# Reshaping an antibody interface against an XRE family regulator

The target is an XRE family transcriptional regulator from Alphaproteobacteria, possibly a single domain of the protein. Its site spans helices and connecting loops, mixing acidic, basic and amide side chains with methionines and aromatic rings. The binder is an antibody Fv.

Target sequence: MILRERIAKNLRRLRHATGLSQEELADRADVNRNYVGMLEREEHAATIDMLEKLAAVLEVDPIEFFRKDD

Starting design: VH: EVQLVESGGGLVQPGGSLRLSCAASGFTFSKHFMNWVRQAPGKGLEWVGEIKSKVIDYTTHYAESVKGRFTISRDDSKNSLYLQMNSLKTEDTAVYYCARDFATDTDSEDDDLDKGPWGQGTTVTVSS VL: DIVMTQTPLSLSVTPGQPASISCKSSQSLVDGHGFIGLNWVLQKPGQSPQRLIYEVSYRLSGVPDRFSGSGSGTDFTLKISRVEAEDVGVYYCMQDRDGVTFGQGTKLEIK

Predicted starting complex, target first:
Amino acid sequence: MILRERIAKNLRRLRHATGLSQEELADRADVNRNYVGMLEREEHAATIDMLEKLAAVLEVDPIEFFRKDD
Amino acid sequence: EVQLVESGGGLVQPGGSLRLSCAASGFTFSKHFMNWVRQAPGKGLEWVGEIKSKVIDYTTHYAESVKGRFTISRDDSKNSLYLQMNSLKTEDTAVYYCARDFATDTDSEDDDLDKGPWGQGTTVTVSS
Amino acid sequence: DIVMTQTPLSLSVTPGQPASISCKSSQSLVDGHGFIGLNWVLQKPGQSPQRLIYEVSYRLSGVPDRFSGSGSGTDFTLKISRVEAEDVGVYYCMQDRDGVTFGQGTKLEIK
């Protein structure tokens, strides 16, 4: 799935820039503690509402999750 | 490697107090939420509570059975987790485990990789 | 609190035969984003507990594929397709949707 891979890569990059652990990001987004790790391993589909919650915590525009890499 | 070592268990009378410690090594302790879980003799597992990281203001949550009596704390500079148990009851008799990341699974060196086992446990006996 | 109820509480299985453990929650474990906070934990004799499965069906690394999880909502099942001697222990379902609670445990023995 092209979008799952793109979201996973961008999520990891954006999360690392904040210094948050996967569990810390999930907690701040008010989602299950495994959710961020599952997204980064491409094990779960993100909803649009979820991406907005994650983007708000990461302080980025949700479009960043869809950014093509280099 | 991840290691969790509990200590401070012992024999105590009902109404007494005891403080358990858990020494952590092999991972970045300050970034992880930490849990206490207990197991009474011949019984199943019971979650005691959780303390979150500094980023989440060290927020704690407790099982109903211990609310108001037990307090979880941590000292990130010492890589240590604590359980203060007050007003102990005979039903608090158990092996107490500290545990990291109950349900978190990570898979790379850039993530929260270290999935430790639970600690070995420390035994608390509350006897009248 | 969400109550987790396991059946059976004890199971005696001939090696090579399948085993199945049921877990029911008092409330739905599905959150508003479709995530299901249901896990399986094994405690082997004389050992501390270890996780087997998260998010209903995802095996942790090193867990054999003869273990499979399934279910939805409030009803969940752990299956072992061919029980081996090393599978002996107590199996717990565990919810992390709202706080953490364990089922009563199911003791698996070889007969």

Antibody residues carry H: for the heavy chain or L: for the light chain and are numbered sequentially along each. Unprefixed residues belong to the target. All structures and binding outcomes here are a computer model's predictions, not measurements. Each round is compared with the working design, the best one so far.

## Round 1

The substitutions are F to P at position H:33, which lies against E23, E24 and D27, and F to L at L:35, which touches N32, Y35, M38 and H44. The pair is predicted to be tolerated without gain, so the starting design stays. Proline keeps only E23 while leucine adds N34, so loss and gain may cancel.

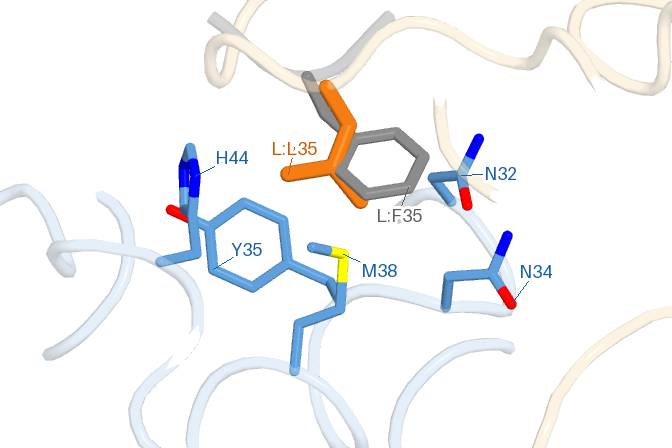
F to L at L:35 near N32, N34, Y35, M38 and H44, with the old side chain gray, the new one orange and target residues blue. Here and below, any dashes link polar atoms that lie close in one sampled model; the discussion ignores those that don't recur across predictions.

## Round 2

V to A at position H:55 shortens a side chain touching L20, E24 and R28. F to M at L:35 replaces the ring among N32, Y35, M38 and H44. The result is a better predicted binder and becomes the working design.

Alanine retains E24 and a backbone hydrogen bond to R28. Methionine adds N34, while H:I56 gains E24 and L:H33 trades its hydrogen bond to K53 for a backbone bond to H44. A flexible side chain may fit this uneven patch better, though neither substitution is tested alone.

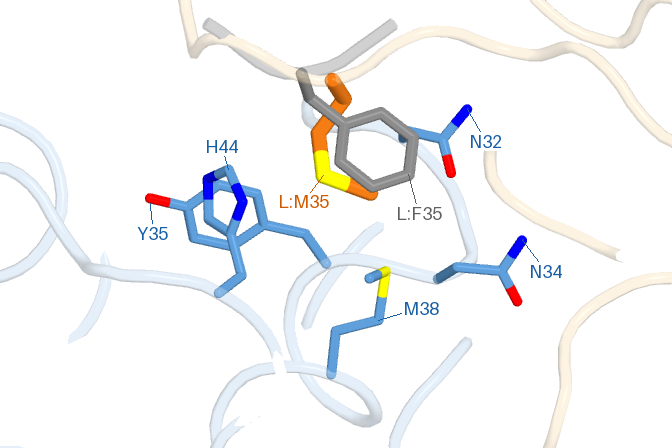
F to M at L:35, beside N32, N34, Y35, M38 and H44.

## Round 3

S to D at position H:30, which grazes E24, accompanies H to L at L:33, which contacts V31, Y35, M50 and H44. Predicted binding is about level, and neither is kept. Aspartate stays peripheral, and leucine preserves the packing and the backbone bond to H44, suggesting that these do not require histidine.

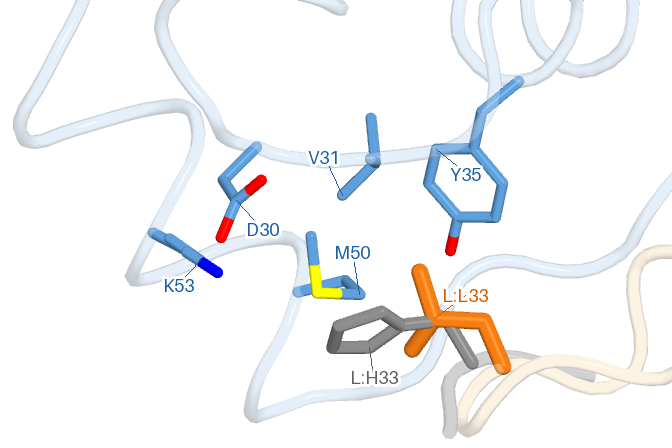
H to L at L:33, near V31, Y35 and M50.

## Round 4

F to N at position H:33 removes the ring over E23, E24 and D27, and D to Y at H:101 removes a negative charge beside E23. Together they are predicted to be tolerated, and the working design stands. Asparagine hydrogen-bonds to E23 and D27, but tyrosine finds no lasting partner, and H:A103 and H:T104 lose contacts. Those losses may offset any relief of repulsion.

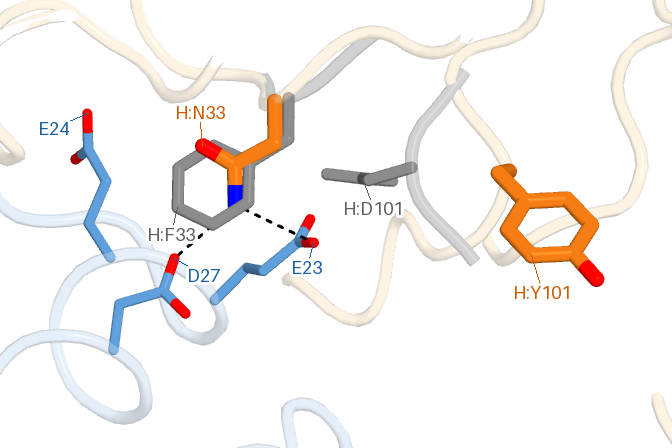
F to N at H:33 and D to Y at H:101, with E23, E24 and D27.

## Round 5

This round pairs A to G at position H:103, which rests against E23 and R33, with T to V at H:104, whose backbone bonds to N34 and R41. The combination is predicted to be advantageous and is carried forward.

Glycine replaces the packing with a backbone hydrogen bond to E23, and valine keeps both existing bonds. The loop may settle more comfortably, but the contacts do not show which substitution matters.

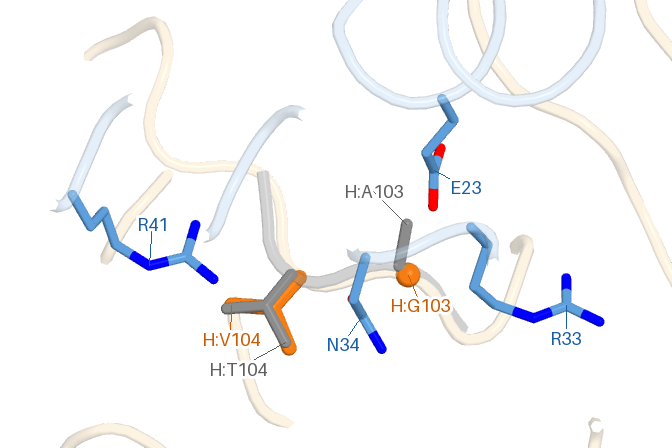
A to G at H:103 and T to V at H:104, among E23, R33, N34 and R41.

## Round 6

G to A at position H:103, whose backbone bonds to E23, comes with T to S at H:106, which bonds to Q22 and R41. Predicted binding hardly moves, so neither is adopted. Alanine exchanges the bond for its earlier packing, and serine reproduces threonine's contacts, presumably because both carry a hydroxyl.

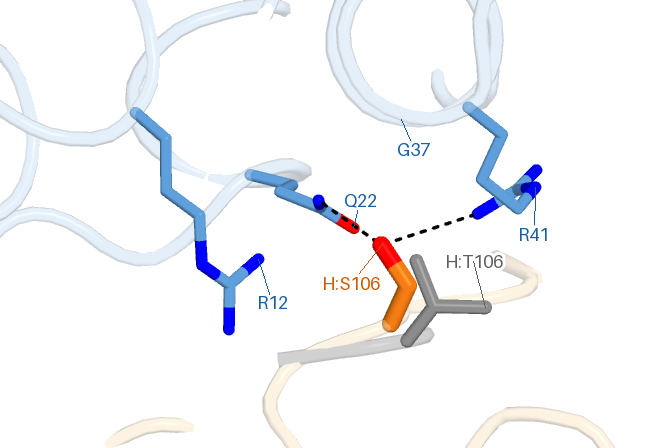
T to S at H:106, near Q22 and R41.

## Round 7

A to V at position H:55, in contact with E24 and R28, joins I to E at H:56, which lies across E24, D27 and R28. This variant is a poorer predicted binder and is dropped. Valine reaches L20, and glutamate forms a salt bridge with R28 but sits close to acidic D27. Repulsion may outweigh the bridge, although valine could also contribute.

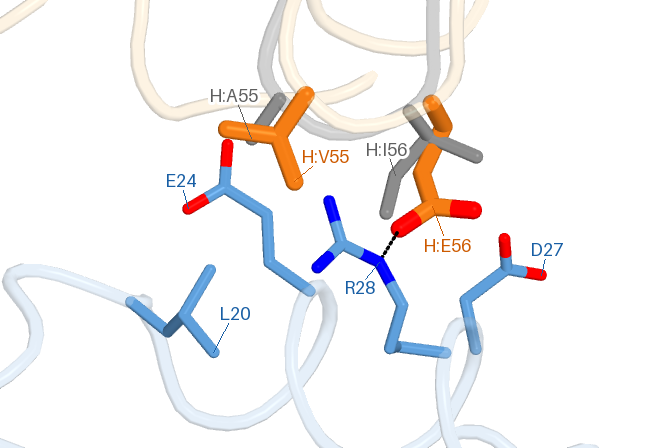
A to V at H:55 and I to E at H:56, beside L20, E24, D27 and R28.

## Round 8

The substitutions are S to I at position H:30, on the fringe of E24, and M to E at L:35, which touches N32, N34, Y35, M38 and H44. They are predicted to be damaging together and are discarded.

Isoleucine remains marginal. Glutamate hydrogen-bonds to H44 but loses N34 and M38, and L:H33 loses its own bond to H44. This partly nonpolar patch probably offers too little compensation for stripping water from a charge.

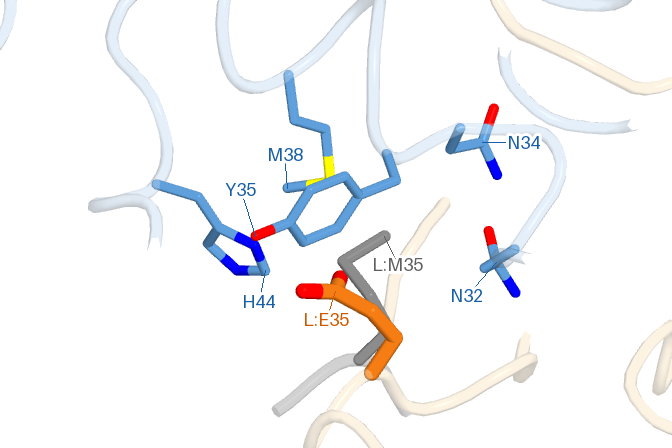
M to E at L:35, among N32, N34, Y35, M38 and H44.

## Round 9

A to N at position H:55, next to E24 and R28, is combined with Y to K at L:58, which touches M38 and E43 and bonds to the E43 backbone. The pair is predicted to be tolerated but is not kept. Asparagine gains L20 and a hydrogen bond to E24, perhaps compensating for lysine, which holds only M38.

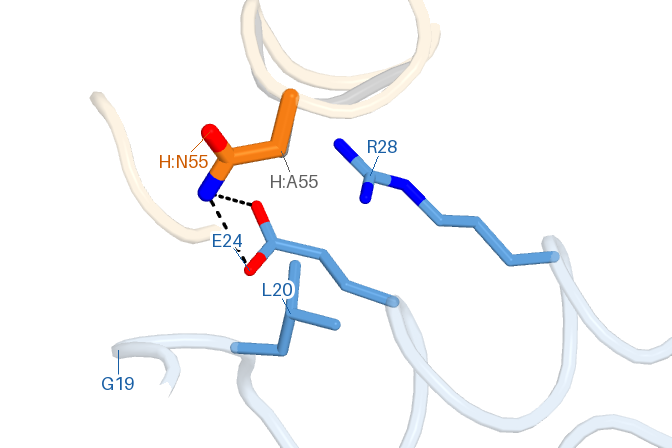
A to N at H:55, near L20, E24 and R28.

## Round 10

T to S at position H:106, bonded to Q22 and R41, now accompanies G to S at L:37, which only brushes N32. A better predicted binder results and becomes the working design.

L:S37 hydrogen-bonds to N32, and L:E55 now does too. H:S106 loses the side-chain bond to Q22 but keeps its other contacts. Since serine at H:106 brings no evident gain in round 6, the bonds around N32 are the likelier explanation, though neither round isolates a substitution.

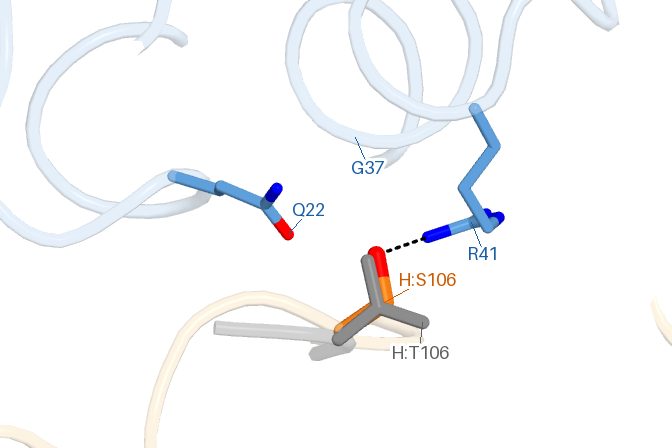
T to S at H:106, with Q22, G37 and R41.

## Round 11

V to Q at position H:104, whose backbone bonds to N34 and R41, is paired with D to Q at L:31, which scarcely reaches N32. The variant is a poorer predicted binder and is set aside. L:Q31 gains a bond to N32, but H:Q104 loses the backbone bond to R41. H:G103 and L:E55 also lose hydrogen bonds, so disruption plausibly exceeds the gain.

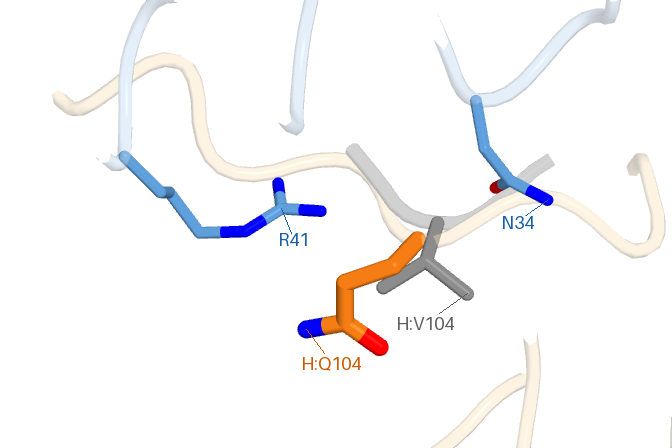
V to Q at H:104, beside N34 and R41.

## Round 12

V to Q at position H:104, the backbone partner of N34 and R41, returns with M to F at L:35, which spans N32, N34, Y35, M38 and H44. The combination is predicted to be damaging, leaving the working design unchanged. Glutamine makes only glancing contacts, and phenylalanine loses H44. Both H:Q104 variants shed backbone bonds, suggesting that glutamine unsettles this loop.

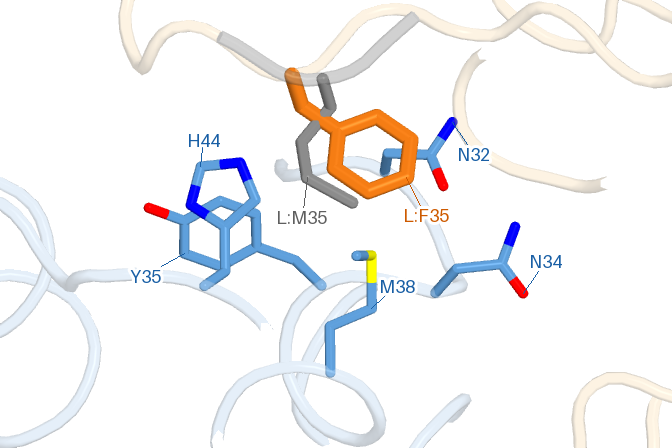
M to F at L:35, near N32, N34, Y35, M38 and H44.

## Round 13

A to G at position H:55 removes a methyl group against E24, while S to D at L:37 alters a hydrogen-bond partner of N32. This is a poorer predicted binder and is not retained. Aspartate still bonds to N32, and glycine keeps only the backbone bond to R28. Lost packing, a looser loop or the added charge could each be responsible.

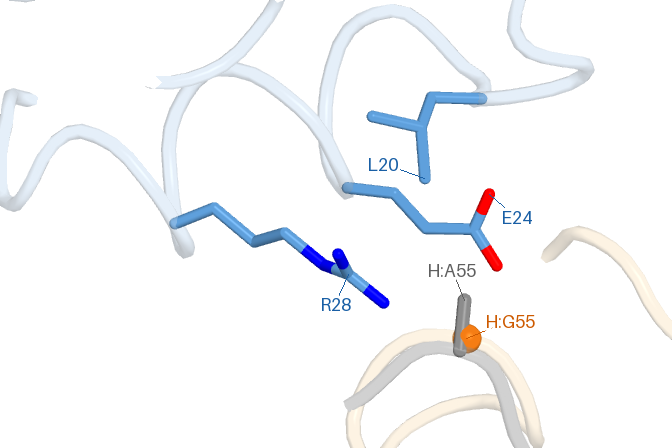
A to G at H:55, with L20, E24 and R28.

## Round 14

F to E at position H:33, over E23, E24 and D27, comes with E to I at L:55, which bonds to N32 and touches N34 and M38. The pair is predicted to be damaging and is dropped. Glutamate forms a salt bridge with R33 but gives up the ring's packing, and isoleucine cannot bond to N32. The bridge apparently fails to repay these losses.

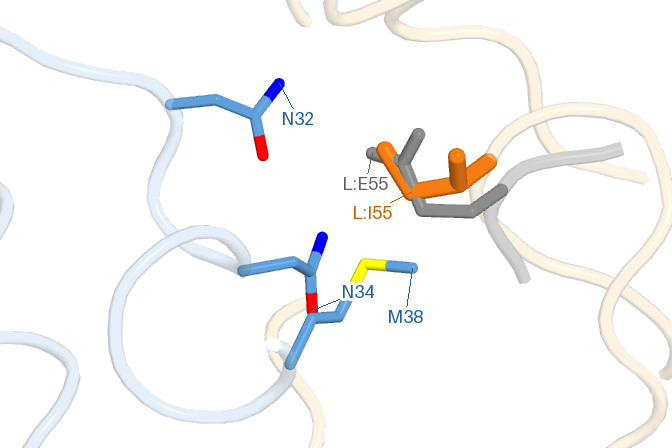
E to I at L:55, beside N32, N34 and M38.

## Round 15

S to V at position H:106, bonded to Q22 and R41, joins M to F at L:35, amid N32, N34, Y35, M38 and H44. The result is a far poorer predicted binder and is discarded.

Valine still lies against R41 but loses both hydrogen bonds, phenylalanine loses H44, and bonds from H:G103 and L:E55 disappear. The drop exceeds that in round 12, which shares the phenylalanine, suggesting that the H:106 hydroxyl helps anchor the loop.

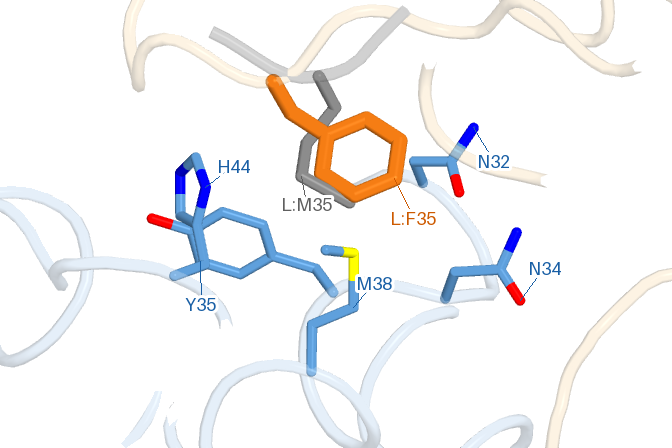
M to F at L:35, with N32, N34, Y35, M38 and H44.

## Round 16

G to A at position H:103, a backbone partner of E23, is tried with V to L at L:30, which has no stable target contact. They are predicted to be tolerated, and the working design stays. Leucine makes no lasting contact either, and alanine again rests against E23 and R33. As in round 6, either small residue seems to fit H:103.

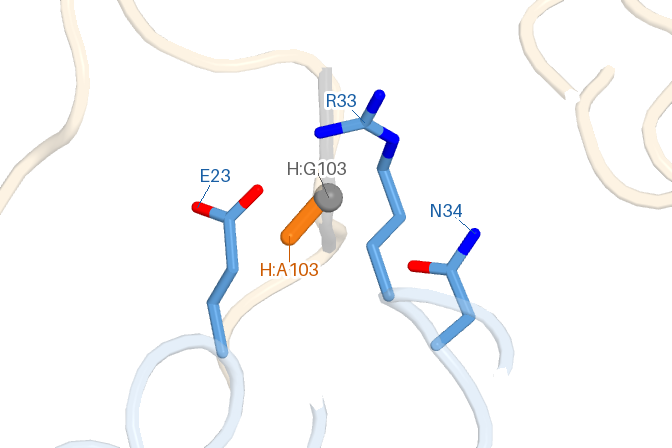
G to A at H:103, near E23, R33 and N34.

## Round 17

A to Y at position H:55 enlarges the residue beside E24 and R28. E to R at L:55 reverses the charge next to N32, N34 and M38. Together they are predicted to be severely damaging, and neither is kept.

Tyrosine touches L20 and bonds to R28 but loses E24 and the backbone bond. Arginine keeps M38 and bonds to H44, leaving N32 and N34. Bulk at either position may push the loops out of place.

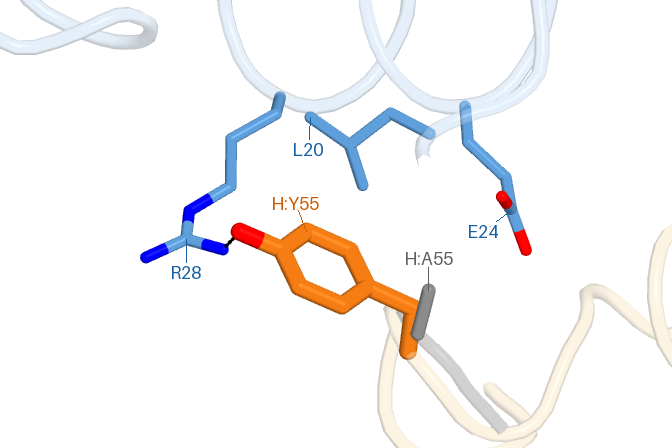
A to Y at H:55, beside L20, E24 and R28.

## Round 18

L to I at position H:113, which skims R41, accompanies Y to F at L:54, a framework residue that touches N34 and M38 and bonds to R41 and E43. Predicted binding is essentially unchanged, so the working design stands. Isoleucine has no persistent contact. Phenylalanine keeps the packing without the hydrogen bonds, suggesting that the ring matters more than its hydroxyl.

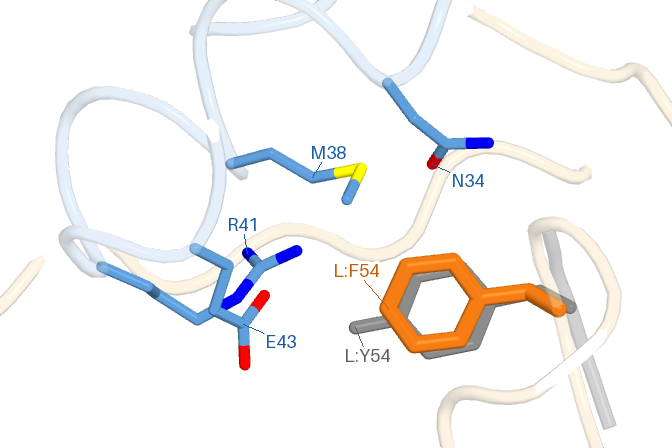
Y to F at L:54, among N34, M38, R41 and E43.

## The final design

The working design from round 10 is the best overall and a far better predicted binder than the start, with a confidently modelled interface. It carries V to A at H:55, A to G at H:103, T to V at H:104, T to S at H:106, F to M at L:35 and G to S at L:37.

Final design: VH: EVQLVESGGGLVQPGGSLRLSCAASGFTFSKHFMNWVRQAPGKGLEWVGEIKSKAIDYTTHYAESVKGRFTISRDDSKNSLYLQMNSLKTEDTAVYYCARDFGVDSDSEDDDLDKGPWGQGTTVTVSS VL: DIVMTQTPLSLSVTPGQPASISCKSSQSLVDGHGMISLNWVLQKPGQSPQRLIYEVSYRLSGVPDRFSGSGSGTDFTLKISRVEAEDVGVYYCMQDRDGVTFGQGTKLEIK

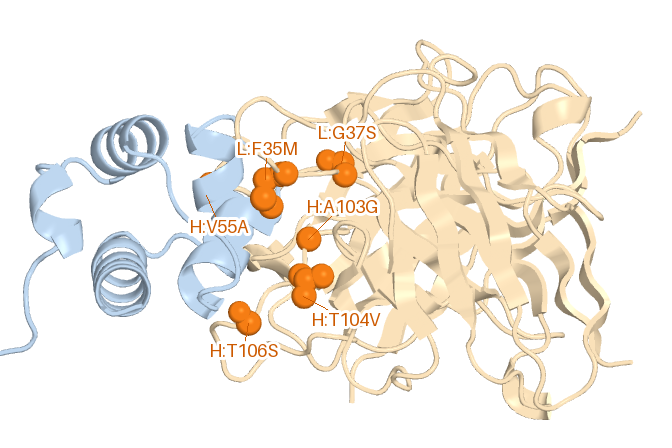
The final complex, with the target pale blue, the binder pale orange and side chains that differ from the start as orange spheres.

## What this target wants

Because substitutions come in pairs, preferences at single positions are inferences. Along E23, E24, D27 and R28, the predictions favor compact alanine at H:55 and nonpolar isoleucine at H:56, supported by H:F33 packing, the H:K52 salt bridge to D27 and the H:S53 bond to E24.

In the third heavy-chain loop, they favor a small residue at H:103, valine at H:104 and a small hydroxyl side chain at H:106, preserving bonds to Q22, N34 and R41. H:D107 adds modelled salt bridges to R12 and R15.

On the light chain, they favor flexible, nonpolar methionine at L:35, with serine at L:37 and glutamate at L:55 both bonding to N32. Rings at L:54 and L:58 cover M38, and L:D96 pairs with R33.

The predictions argue against new acidic residues at H:33, H:56, L:35 or L:37, glutamine at H:104, valine at H:106, glycine or tyrosine at H:55, phenylalanine at L:35, and isoleucine or arginine at L:55. Several poorer predicted binders gain a salt bridge or hydrogen bond, so each new contact needs weighing against its neighboring charges and the contacts it displaces.